A binder for this site had to cover the greasy side chains of exposed beta strands while accommodating the charged and polar groups around them, which are costly to strip of water. The target was a CopG family transcriptional regulator from Ignisphaera aggregans, and the starting design was a helical minibinder of 68 residues.

Target sequence: MSKTRRCIGLDMDLAEELKNISKSRGMSIVGYMRKLLEEVIELEKFGYYVPEVLYEKRIELILSKLGFVYIPTELVEITVKPEEAEVIGEKIGKALAELGIDVVEFIERFALRNDLAIVQRSSLVLVPTSSVKKVLTHLLIGMAKTADIDVSSTGDVVIFRLKSKHTQII

Starting binder: SEEQLRKLLDVLYDFQAKNPRYPDAVVDEFERQLDAVSAAQGVPQDDDAYLAVMGKFKMSVKQWRKAQ

The predicted pose of the binder on its target:
């Protein structure tokens, strides 16, 4: 059976960037694209949504550059005060925004991944259960200042609400 | 509102019926907290207070399940 090819139109800007990327890797654009698509297809066959996988890796690389490290919580001793954590959070939120990261989405993912919050209706309800989580909650309050988020608190519980209708919570 | 309080209490009682090993004293404390929110009045401001109590309850349940 003879192989057939289909033509797919690409935006000129994307095609030029792919050409430059392929050249930097010592490959033709066709060779690079074939290698990439074979990997994409393999991952999709295993049930991974590749655009999401690439997004998660990009975030990991950005956080590493911003000074995030993985450390067992047993090794953490925090002396940072709430207001200091909020200042740090605001700086990180601004840096994420400058890098084109959706700060609202980052806050939601971070809070849920670290067991800081429960999703209730359209609100993110932060319930810190340790001194470390209280400091992390204040970090997120600082980040929220750089985004369109209403912040309210009752005792140690903090509630984040979107000021606009962004209903897609992870 | 009294309707909102009843709906939230029903959530607690339904959970309790389905999870007999979850400590009754913990459910009783959350019930007390919901009653206190209702007694404090101020319907528009009660939404945050109710969300906070239910958030603490759901977090307590999450942590209890991890410990089993």
């Amino acid at each position: 059976m003879s192989k057939t090819r289909r033509c797919i139109g690409l935006d000129m800007d994307l095609a030029e960037e792919l050409k430059n990327i392929s050249k930097s890797r010592g490959m033709s654009i066709v060779g690079y694209m074939r290698k990439l698509l074979e990997e994409v297809i393999e991952l999709e066959k295993f049930g991974y949504y590749v655009p999401e996988v690439l997004y998660e890796k990009r975030i990991e690389l950005i956080l590493s550059k911003l000074g995030f490290v993985y450390i067992p919580t047993e090794l953490v001793e925090i002396t940072v005060k709430p207001e200091e954590a909020e200042v740090i959070g605001e700086k990180i939120g601004k840096a994420l925004a400058e890098l084109g990261i959706d700060v609202v989405e980052f806050i939601e993912r971070f809070a849920l991944r670290n067991d800081l919050a429960i999703v209730q209706r359209s609100s993110l309800v932060l319930v810190p259960t340790s001194s470390v989580k209280k400091v992390l909650t204040h970090l997120l309050i600082g980040m929220a200042k750089t985004a369109d988020i209403d912040v309210s608190s009752t005792g140690d519980v903090v509630i984040f609400r979107l000021k606009s209708k962004h209903t897609q919570i992870i | 509102s009294e309707e909102q309080l009843r709906k939230l209490l029903d959530v607690l009682y339904d959970f309790q019926a389905k999870n007999p090993r979850y400590p009754d004293a913990v459910v009783d404390e959350f019930e007390r907290q919901l009653d206190a929110v209702s007694a404090a009045q101020g319907v528009p401001q009660d939404d945050d207070a109710y969300l906070a109590v239910m958030g603490k309850f759901k977090m307590s349940v999450k942590q209890w399940r991890k410990a089993q």

All structures and effects on binding were computed, not measured. Each step made swaps in the parent sequence, meaning the best design up to that point. Every swap was in the binder, and every residue numbered above 100 belongs to the target.

## Step 1: Leu51 and Lys62

Leu51 to Ile was combined with Lys62 to Leu, both in the third helix. Leu51 had touched the target's Gln120 and Ile159, and Lys62 had formed a salt bridge with Asp115. The variant gained predicted affinity and became the parent sequence. Ile51 kept both neighbours but lost a backbone hydrogen bond to Gln120, Leu62 rested against Asp115, and the binder's Met54 reached Gln120. Better packing may have outweighed the lost polar bonds, though neither swap could be credited alone.

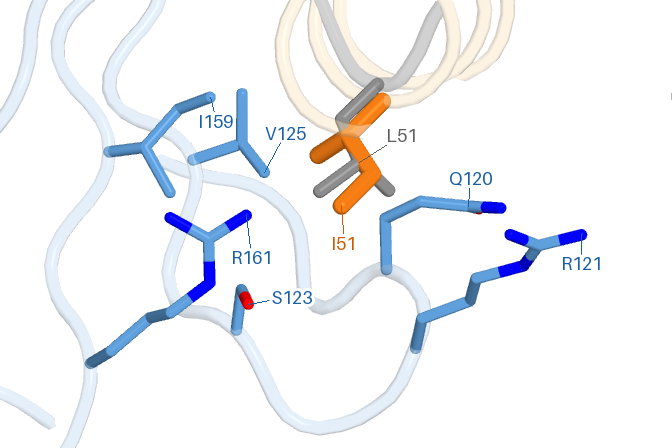
Leu51 to Ile near Gln120 and Ile159, with the old side chain gray, the new one orange and target residues blue. In every panel, a dashed line is a polar contact in that particular model; the text goes by what most predictions agree on, which may be fewer bonds.

## Step 2: Asp48 and Gln63

Asp48 to Ala removed a side chain that bonded to Ser152 and Arg161 and touched Ile159, while Gln63 to Tyr replaced a hydrogen-bond partner of Thr129. The target was predicted to find this binder an essentially unchanged partner, so the parent sequence stood. Ala48 made only glancing contact, but Tyr63 hydrogen-bonded to Lys133 and the Asp115 backbone. Gains and losses may have cancelled.

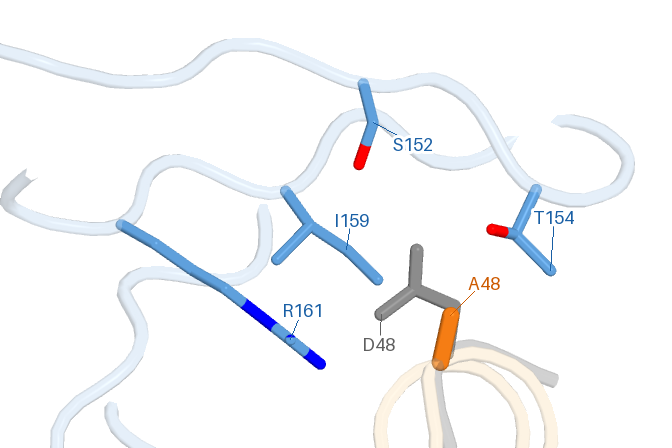
Asp48 to Ala beside Ser152, Ile159 and Arg161.

## Step 3: Lys58 and Met59

Lys58 to Arg came with Met59 to Val. Lys58 had touched Ile118 and hydrogen-bonded to Gln120 and the Val119 backbone; Met59 had covered Ala117, Ile118 and Val127. As modelled, the variant might well bind far less tightly than the parent sequence. Arg58 lost the Gln120 bond, and Val59 reached only Val127, probably being too short to span the nonpolar patch.

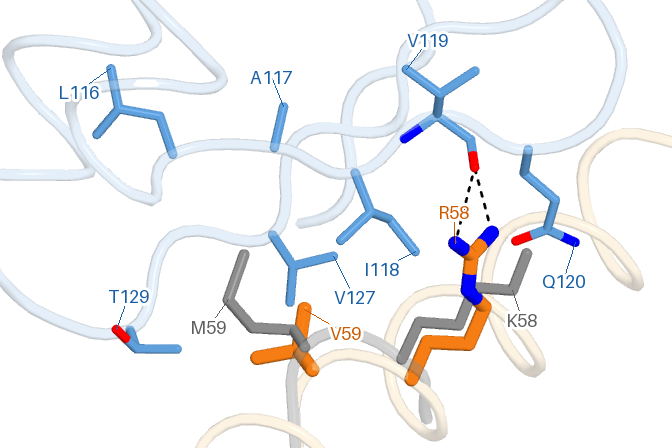
Met59 to Val and Lys58 to Arg with Ala117, Ile118, Gln120 and Val127.

## Step 4: Ile51 and Gly55

Ile51 to Gln changed the residue against Gln120 and Ile159, and Gly55 to Leu added bulk where the helix skimmed Ile118, Val125 and Val127. Put simply, the binder was predicted to stick far less tightly. No reliable bound arrangement emerged. Leucine may have propped the helix off the strands, and glutamine may have suited Ile159 poorly.

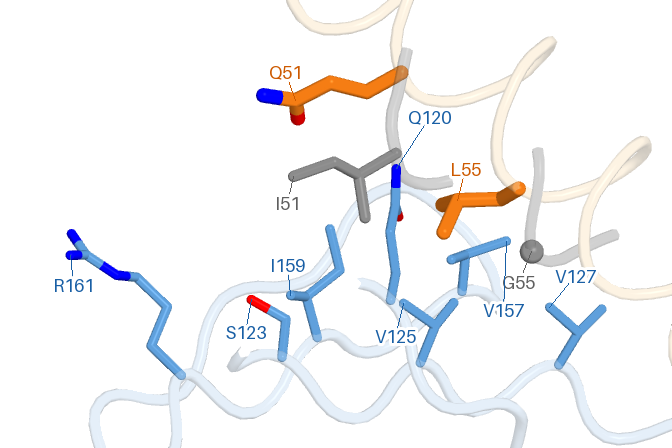
Ile51 to Gln and Gly55 to Leu facing Gln120, Val125, Val127 and Ile159.

## Step 5: Ala52 and Lys66

Ala52 to Asp accompanied Lys66 to Met. Ala52 had nestled against Thr154 and Val157, and Lys66 had paired with Asp115. The result was a large loss of predicted affinity, with no trustworthy model of the complex. Burying a carboxylate beside valine was a plausible cost, as was losing the salt bridge.

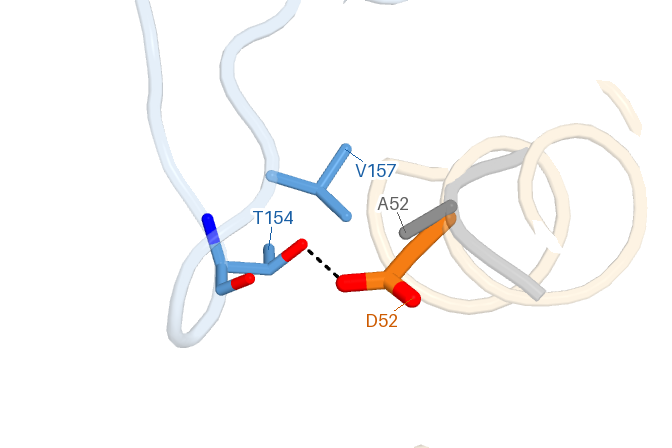
Ala52 to Asp against Thr154 and Val157.

## Step 6: Gly55 and Lys56

Gly55 to Gln enlarged the residue skimming Ile118, Val125 and Val127, while Lys56 to Arg altered one lying on Val127 and Val157. With both built in, the target was expected to find the binder a far looser partner. Its placement became uncertain. As in step 4, crowding at position 55 was a likely but unisolated cause.

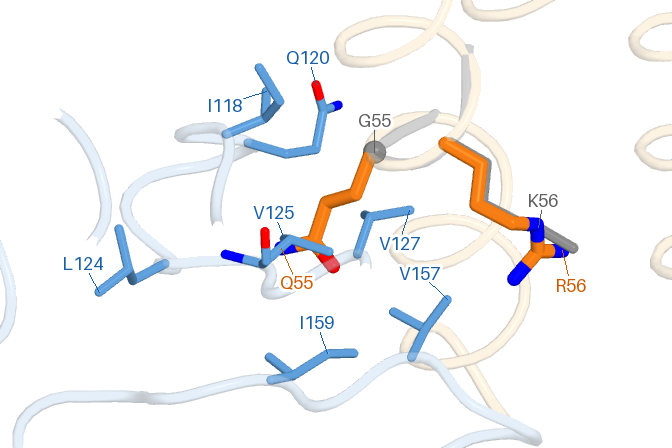
Lys56 to Arg and Gly55 to Gln, laid onto the earlier design's pose near Val125, Val127 and Val157.

## Step 7: Asp47 and Leu62

Asp47 to Asn neutralized a loop residue that grazed Arg121, and Leu62 to Phe enlarged a neighbour of Asp115. The prediction was that this variant might well bind less tightly than the parent sequence. Asn47 had no lasting contact and Phe62 still met Asp115, so the contacts offered little explanation.

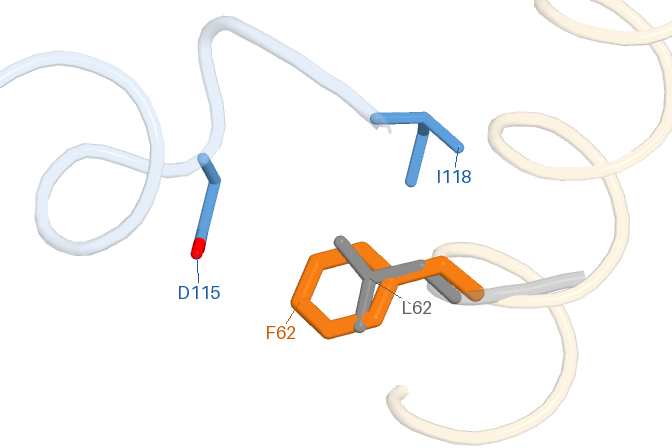
Leu62 to Phe beside Asp115 and Ile118.

## Step 8: Lys56 and Lys58

Lys56 to Glu reversed a charge over Val127 and Val157, and Lys58 to Ile replaced a partner of Ile118, Val119 and Gln120. In short, the modelled binder stuck far less tightly. No dependable complex was obtained. Glutamate may have been repelled by nearby Asp156, and an isoleucine side chain could not supply lysine's hydrogen bonds.

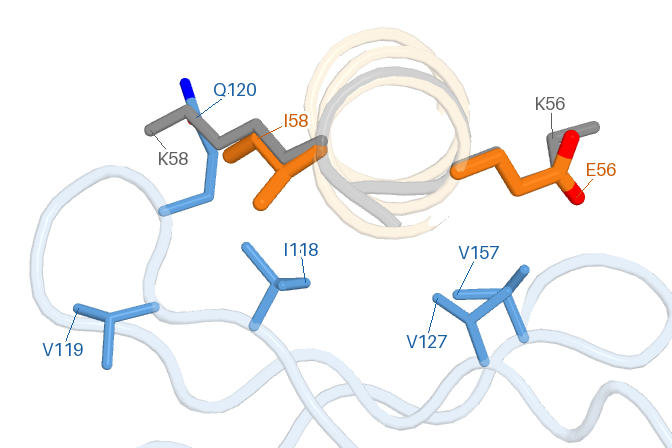
Lys58 to Ile and Lys56 to Glu, laid onto the earlier design's pose near Ile118, Gln120 and Val157.

## Step 9: Ala49 and Gln63

Ala49 to Ile was paired with Gln63 to Met. Ala49 had lacked a steady contact, whereas Gln63 had hydrogen-bonded to Thr129. Predicted affinity rose, and this variant became the parent sequence. Ile49 brushed Thr154, and Met63 lay against Asp115. Elsewhere, the binder's Leu5 met Thr154, its Asp46 backbone bonded to Arg161, and Lys56 left Val127 and formed a salt bridge with Asp156. The gain may therefore have reflected a resettling of the wider interface.

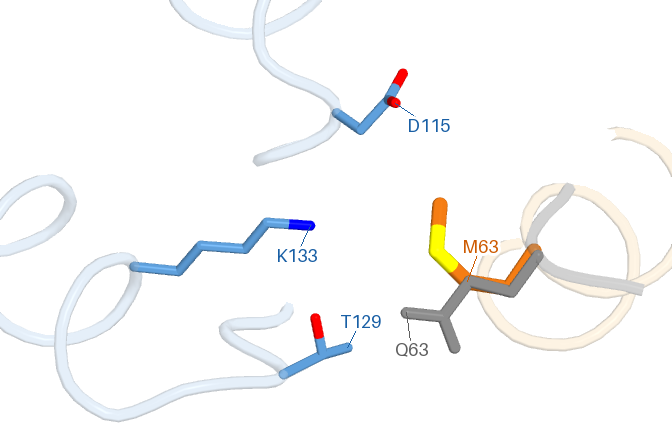
Gln63 to Met among Asp115, Thr129 and Lys133.

## Step 10: Tyr50 and Lys56

Tyr50 to Leu removed a ring that grazed Gln120, and Lys56 to His replaced the partner of Asp156 and Val157. The target was predicted to find this binder a looser partner. Leu50 made no persistent contact, and His56 touched only Val127. The lost salt bridge may have contributed, but the binder's Leu5 also left Thr154.

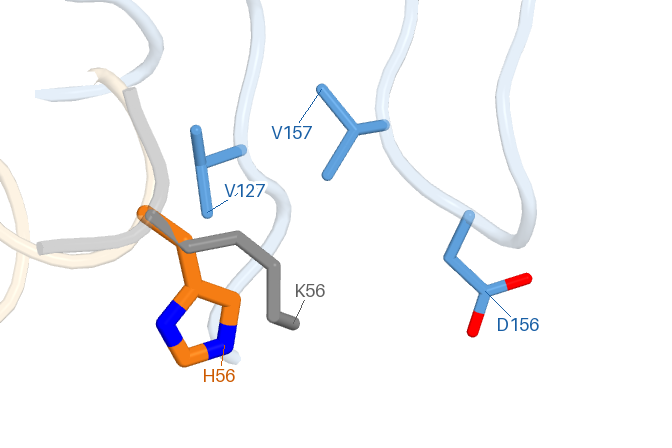
Lys56 to His near Val127, Asp156 and Val157.

## Step 11: Ala25 and Ile51

Ala25 to Pro lay in the second helix, out of contact, while Ile51 to Leu restored the original residue against Gln120 and Ile159. By computation, the variant might well bind as tightly as the parent sequence, which was retained. Leu51 kept the same neighbours, suggesting that either isomer fitted.

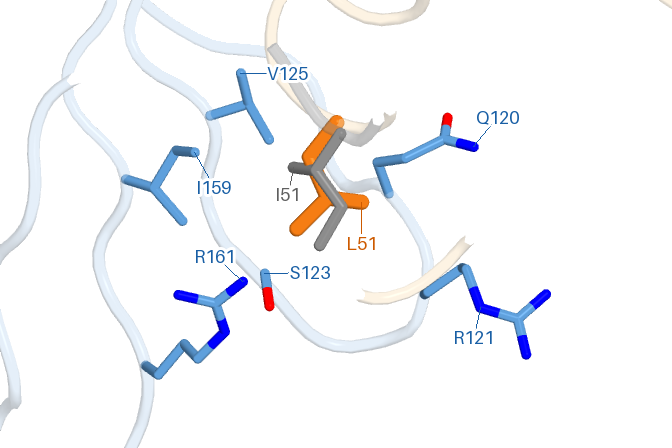
Ile51 to Leu beside Gln120 and Ile159.

## Step 12: Ala52 and Leu62

Ala52 to His and Leu62 to Trp introduced rings where alanine had met Thr154 and Val157, and leucine had met Asp115 and Ile118. Simply put, the binder was expected to stick far less tightly. His52 hydrogen-bonded to Thr154 and Trp62 to Asp115, but position 62 lost Ile118 and Leu5 lost Thr154. The new bonds apparently failed to repay the disturbed packing.

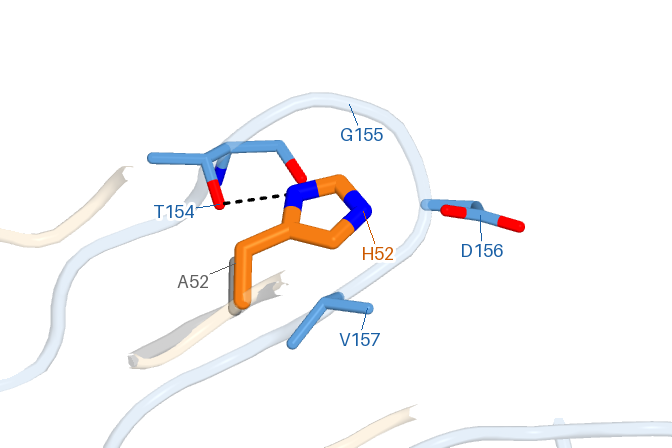
Ala52 to His against Thr154 and Val157.

## Step 13: Gln16 and Met63

Gln16 to Leu changed a first-helix residue outside the interface, and Met63 to Gln reverted a neighbour of Asp115. Predicted affinity was roughly at parity, and the parent sequence stayed. Gln63 regained its hydrogen bond to Thr129, hinting that methionine had not been essential to the gain in step 9.

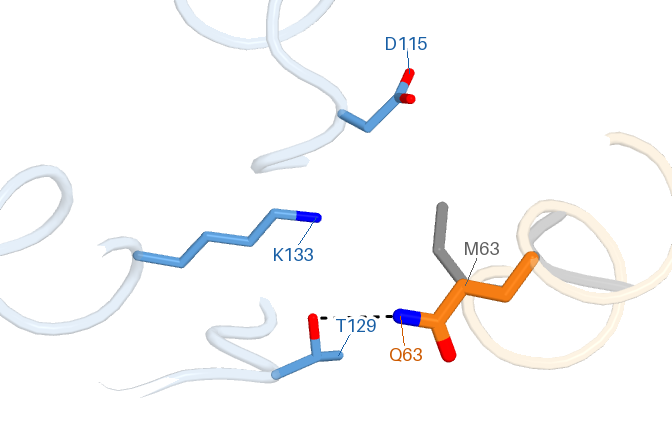
Met63 to Gln with Asp115, Thr129 and Lys133.

## Step 14: Ile51 and Lys56

Ile51 to Val shortened the residue on Gln120 and Ile159, and Lys56 to Val removed the partner of Asp156 and Val157. The target was expected to find this much the same partner, and neither swap was kept. Val51 held its contacts, while Val56 only grazed Val127 and Val157. The salt bridge to Asp156 thus seemed dispensable.

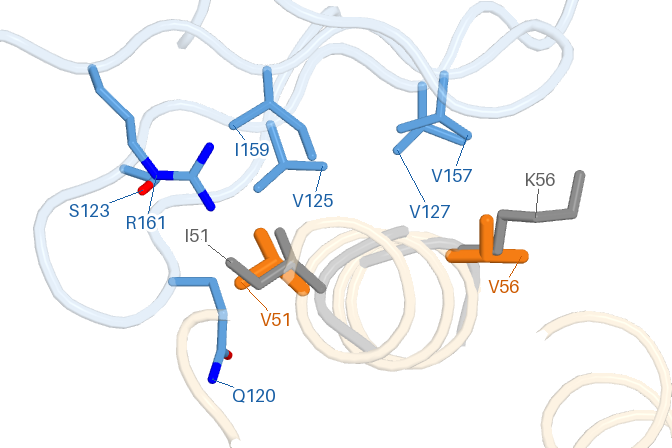
Ile51 to Val and Lys56 to Val near Gln120, Val127, Val157 and Ile159.

## Step 15: Lys56 and Lys58

Lys56 to Arg kept a positive charge at the position contacting Asp156 and Val157, while Lys58 to Ile replaced a partner of Ile118 and Gln120. On prediction, this variant might well bind less tightly than the parent sequence. Arg56 bonded to the Gly155 backbone instead of Asp156. Ile58 kept Ile118, but both it and Ile51 lost touch with Gln120, a plausible source of the decline.

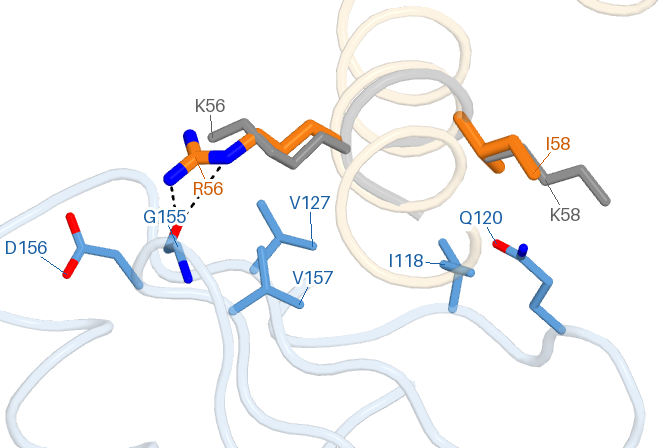
Lys56 to Arg and Lys58 to Ile with Ile118, Gln120, Gly155 and Asp156.

## Step 16: Asp46 and Ile51

Asp46 to Gln altered a loop residue whose backbone bonded to Arg161, and Ile51 to Val trimmed the neighbour of Gln120 and Ile159. In brief, the modelled binder stuck about as before, and the parent sequence remained. These contacts all survived, presumably because a backbone bond depends little on the side chain and valine still reached its partners.

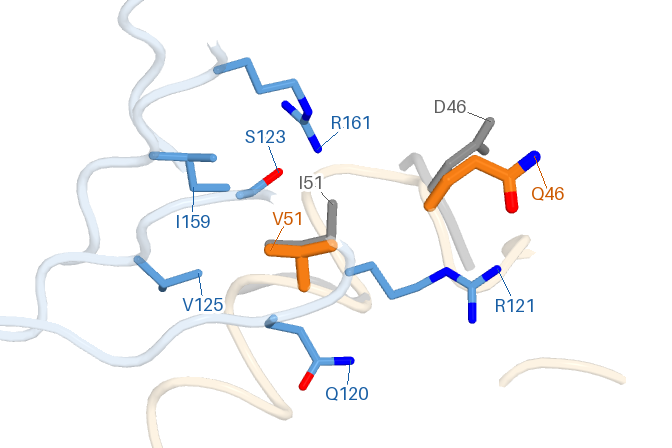
Ile51 to Val and Asp46 to Gln near Gln120, Ile159 and Arg161.

## Step 17: Asp47 and Asp48

Asp47 to Met came with Asp48 to Tyr. Asp47 had only brushed Arg161, whereas Asp48 had formed a salt bridge with it and engaged Ser152 and Ile159. The variant suffered a large loss of predicted affinity and could not be placed reliably. Since alanine had been tolerated at position 48, tyrosine's bulk or the removal of both negative charges seemed likelier causes than the broken salt bridge alone.

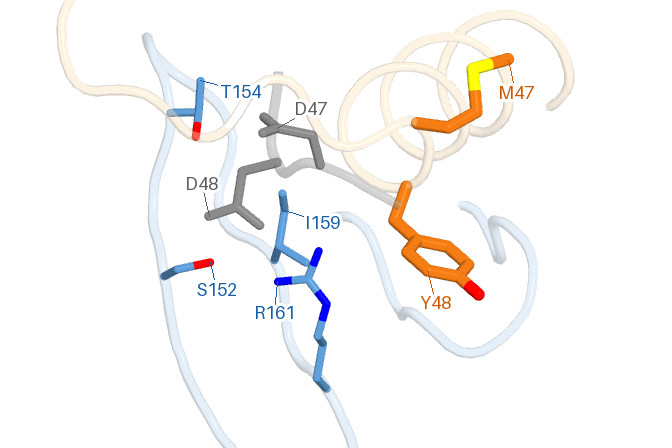
Asp48 to Tyr and Asp47 to Met, laid onto the earlier design's pose near Ser152, Ile159 and Arg161.

## Step 18: Leu5 and Ile49

Leu5 to Gln and Ile49 to Trp both involved Thr154, which leucine had pressed against and isoleucine had grazed. The target was predicted to find the binder a largely unchanged partner, so the parent sequence was kept. Gln5 lost contact, but Trp49 covered Thr154 and Gly155, perhaps in compensation.

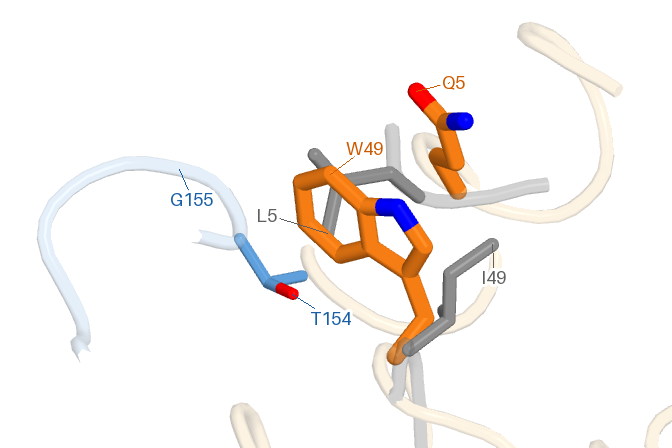
Ile49 to Trp and Leu5 to Gln beside Thr154 and Gly155.

## Step 19: Ala52 and Lys58

Ala52 to Leu added bulk against Thr154 and Val157, and Lys58 to Tyr replaced the partner of Ile118 and Gln120. As modelled, the variant might well bind far less tightly than the parent sequence. No credible bound geometry was found, so crowding at position 52 and loss of lysine's hydrogen bond remained conjectures.

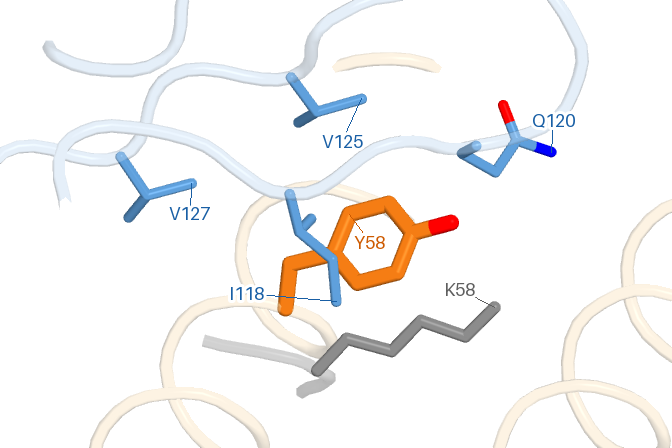
Lys58 to Tyr near Ile118 and Gln120.

## What the predictions favored

The best design came from step 9 and was predicted to bind far better than the start, with a confidently modelled interface. It carried Ala49 to Ile, Leu51 to Ile, Lys62 to Leu and Gln63 to Met.

Final binder: SEEQLRKLLDVLYDFQAKNPRYPDAVVDEFERQLDAVSAAQGVPQDDDIYIAVMGKFKMSVLMWRKAQ

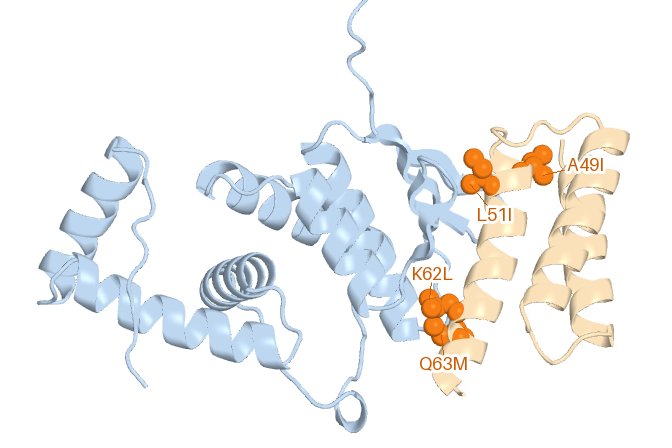
The final complex, with the target pale blue, the binder pale orange and side chains that differ from the start as orange spheres.

The predictions favored a third helix lying close against the target's strands. Its core combined an aliphatic residue at position 51 (Ile, Leu or Val) against Gln120 and Ile159, very small residues at 52 and 55, and the long, flexible Met59 across Ala117, Ile118 and Val127. Lys58 suited the mixed surface, offering its hydrocarbon stem to Ile118 and its amine to Gln120, while Leu62 supplied moderate bulk beside Asp115 and Ile118.

At the edges, Asp48 faced the target's Arg161 and Lys66 faced Asp115, although not every salt bridge appeared necessary. Positions 49 and 63 accepted varied side chains, and position 56 accepted Lys or Val.

Because swaps came in pairs, the warnings remained inferences. The predictions disfavored variants that enlarged position 52 or 55, shortened Met59, replaced Lys58, put Glu, His or Arg at 56, or placed an aromatic ring at 48 or 62. Overall, they favored a close fit over the nonpolar strand surface above extra hydrogen bonds bought with bulk.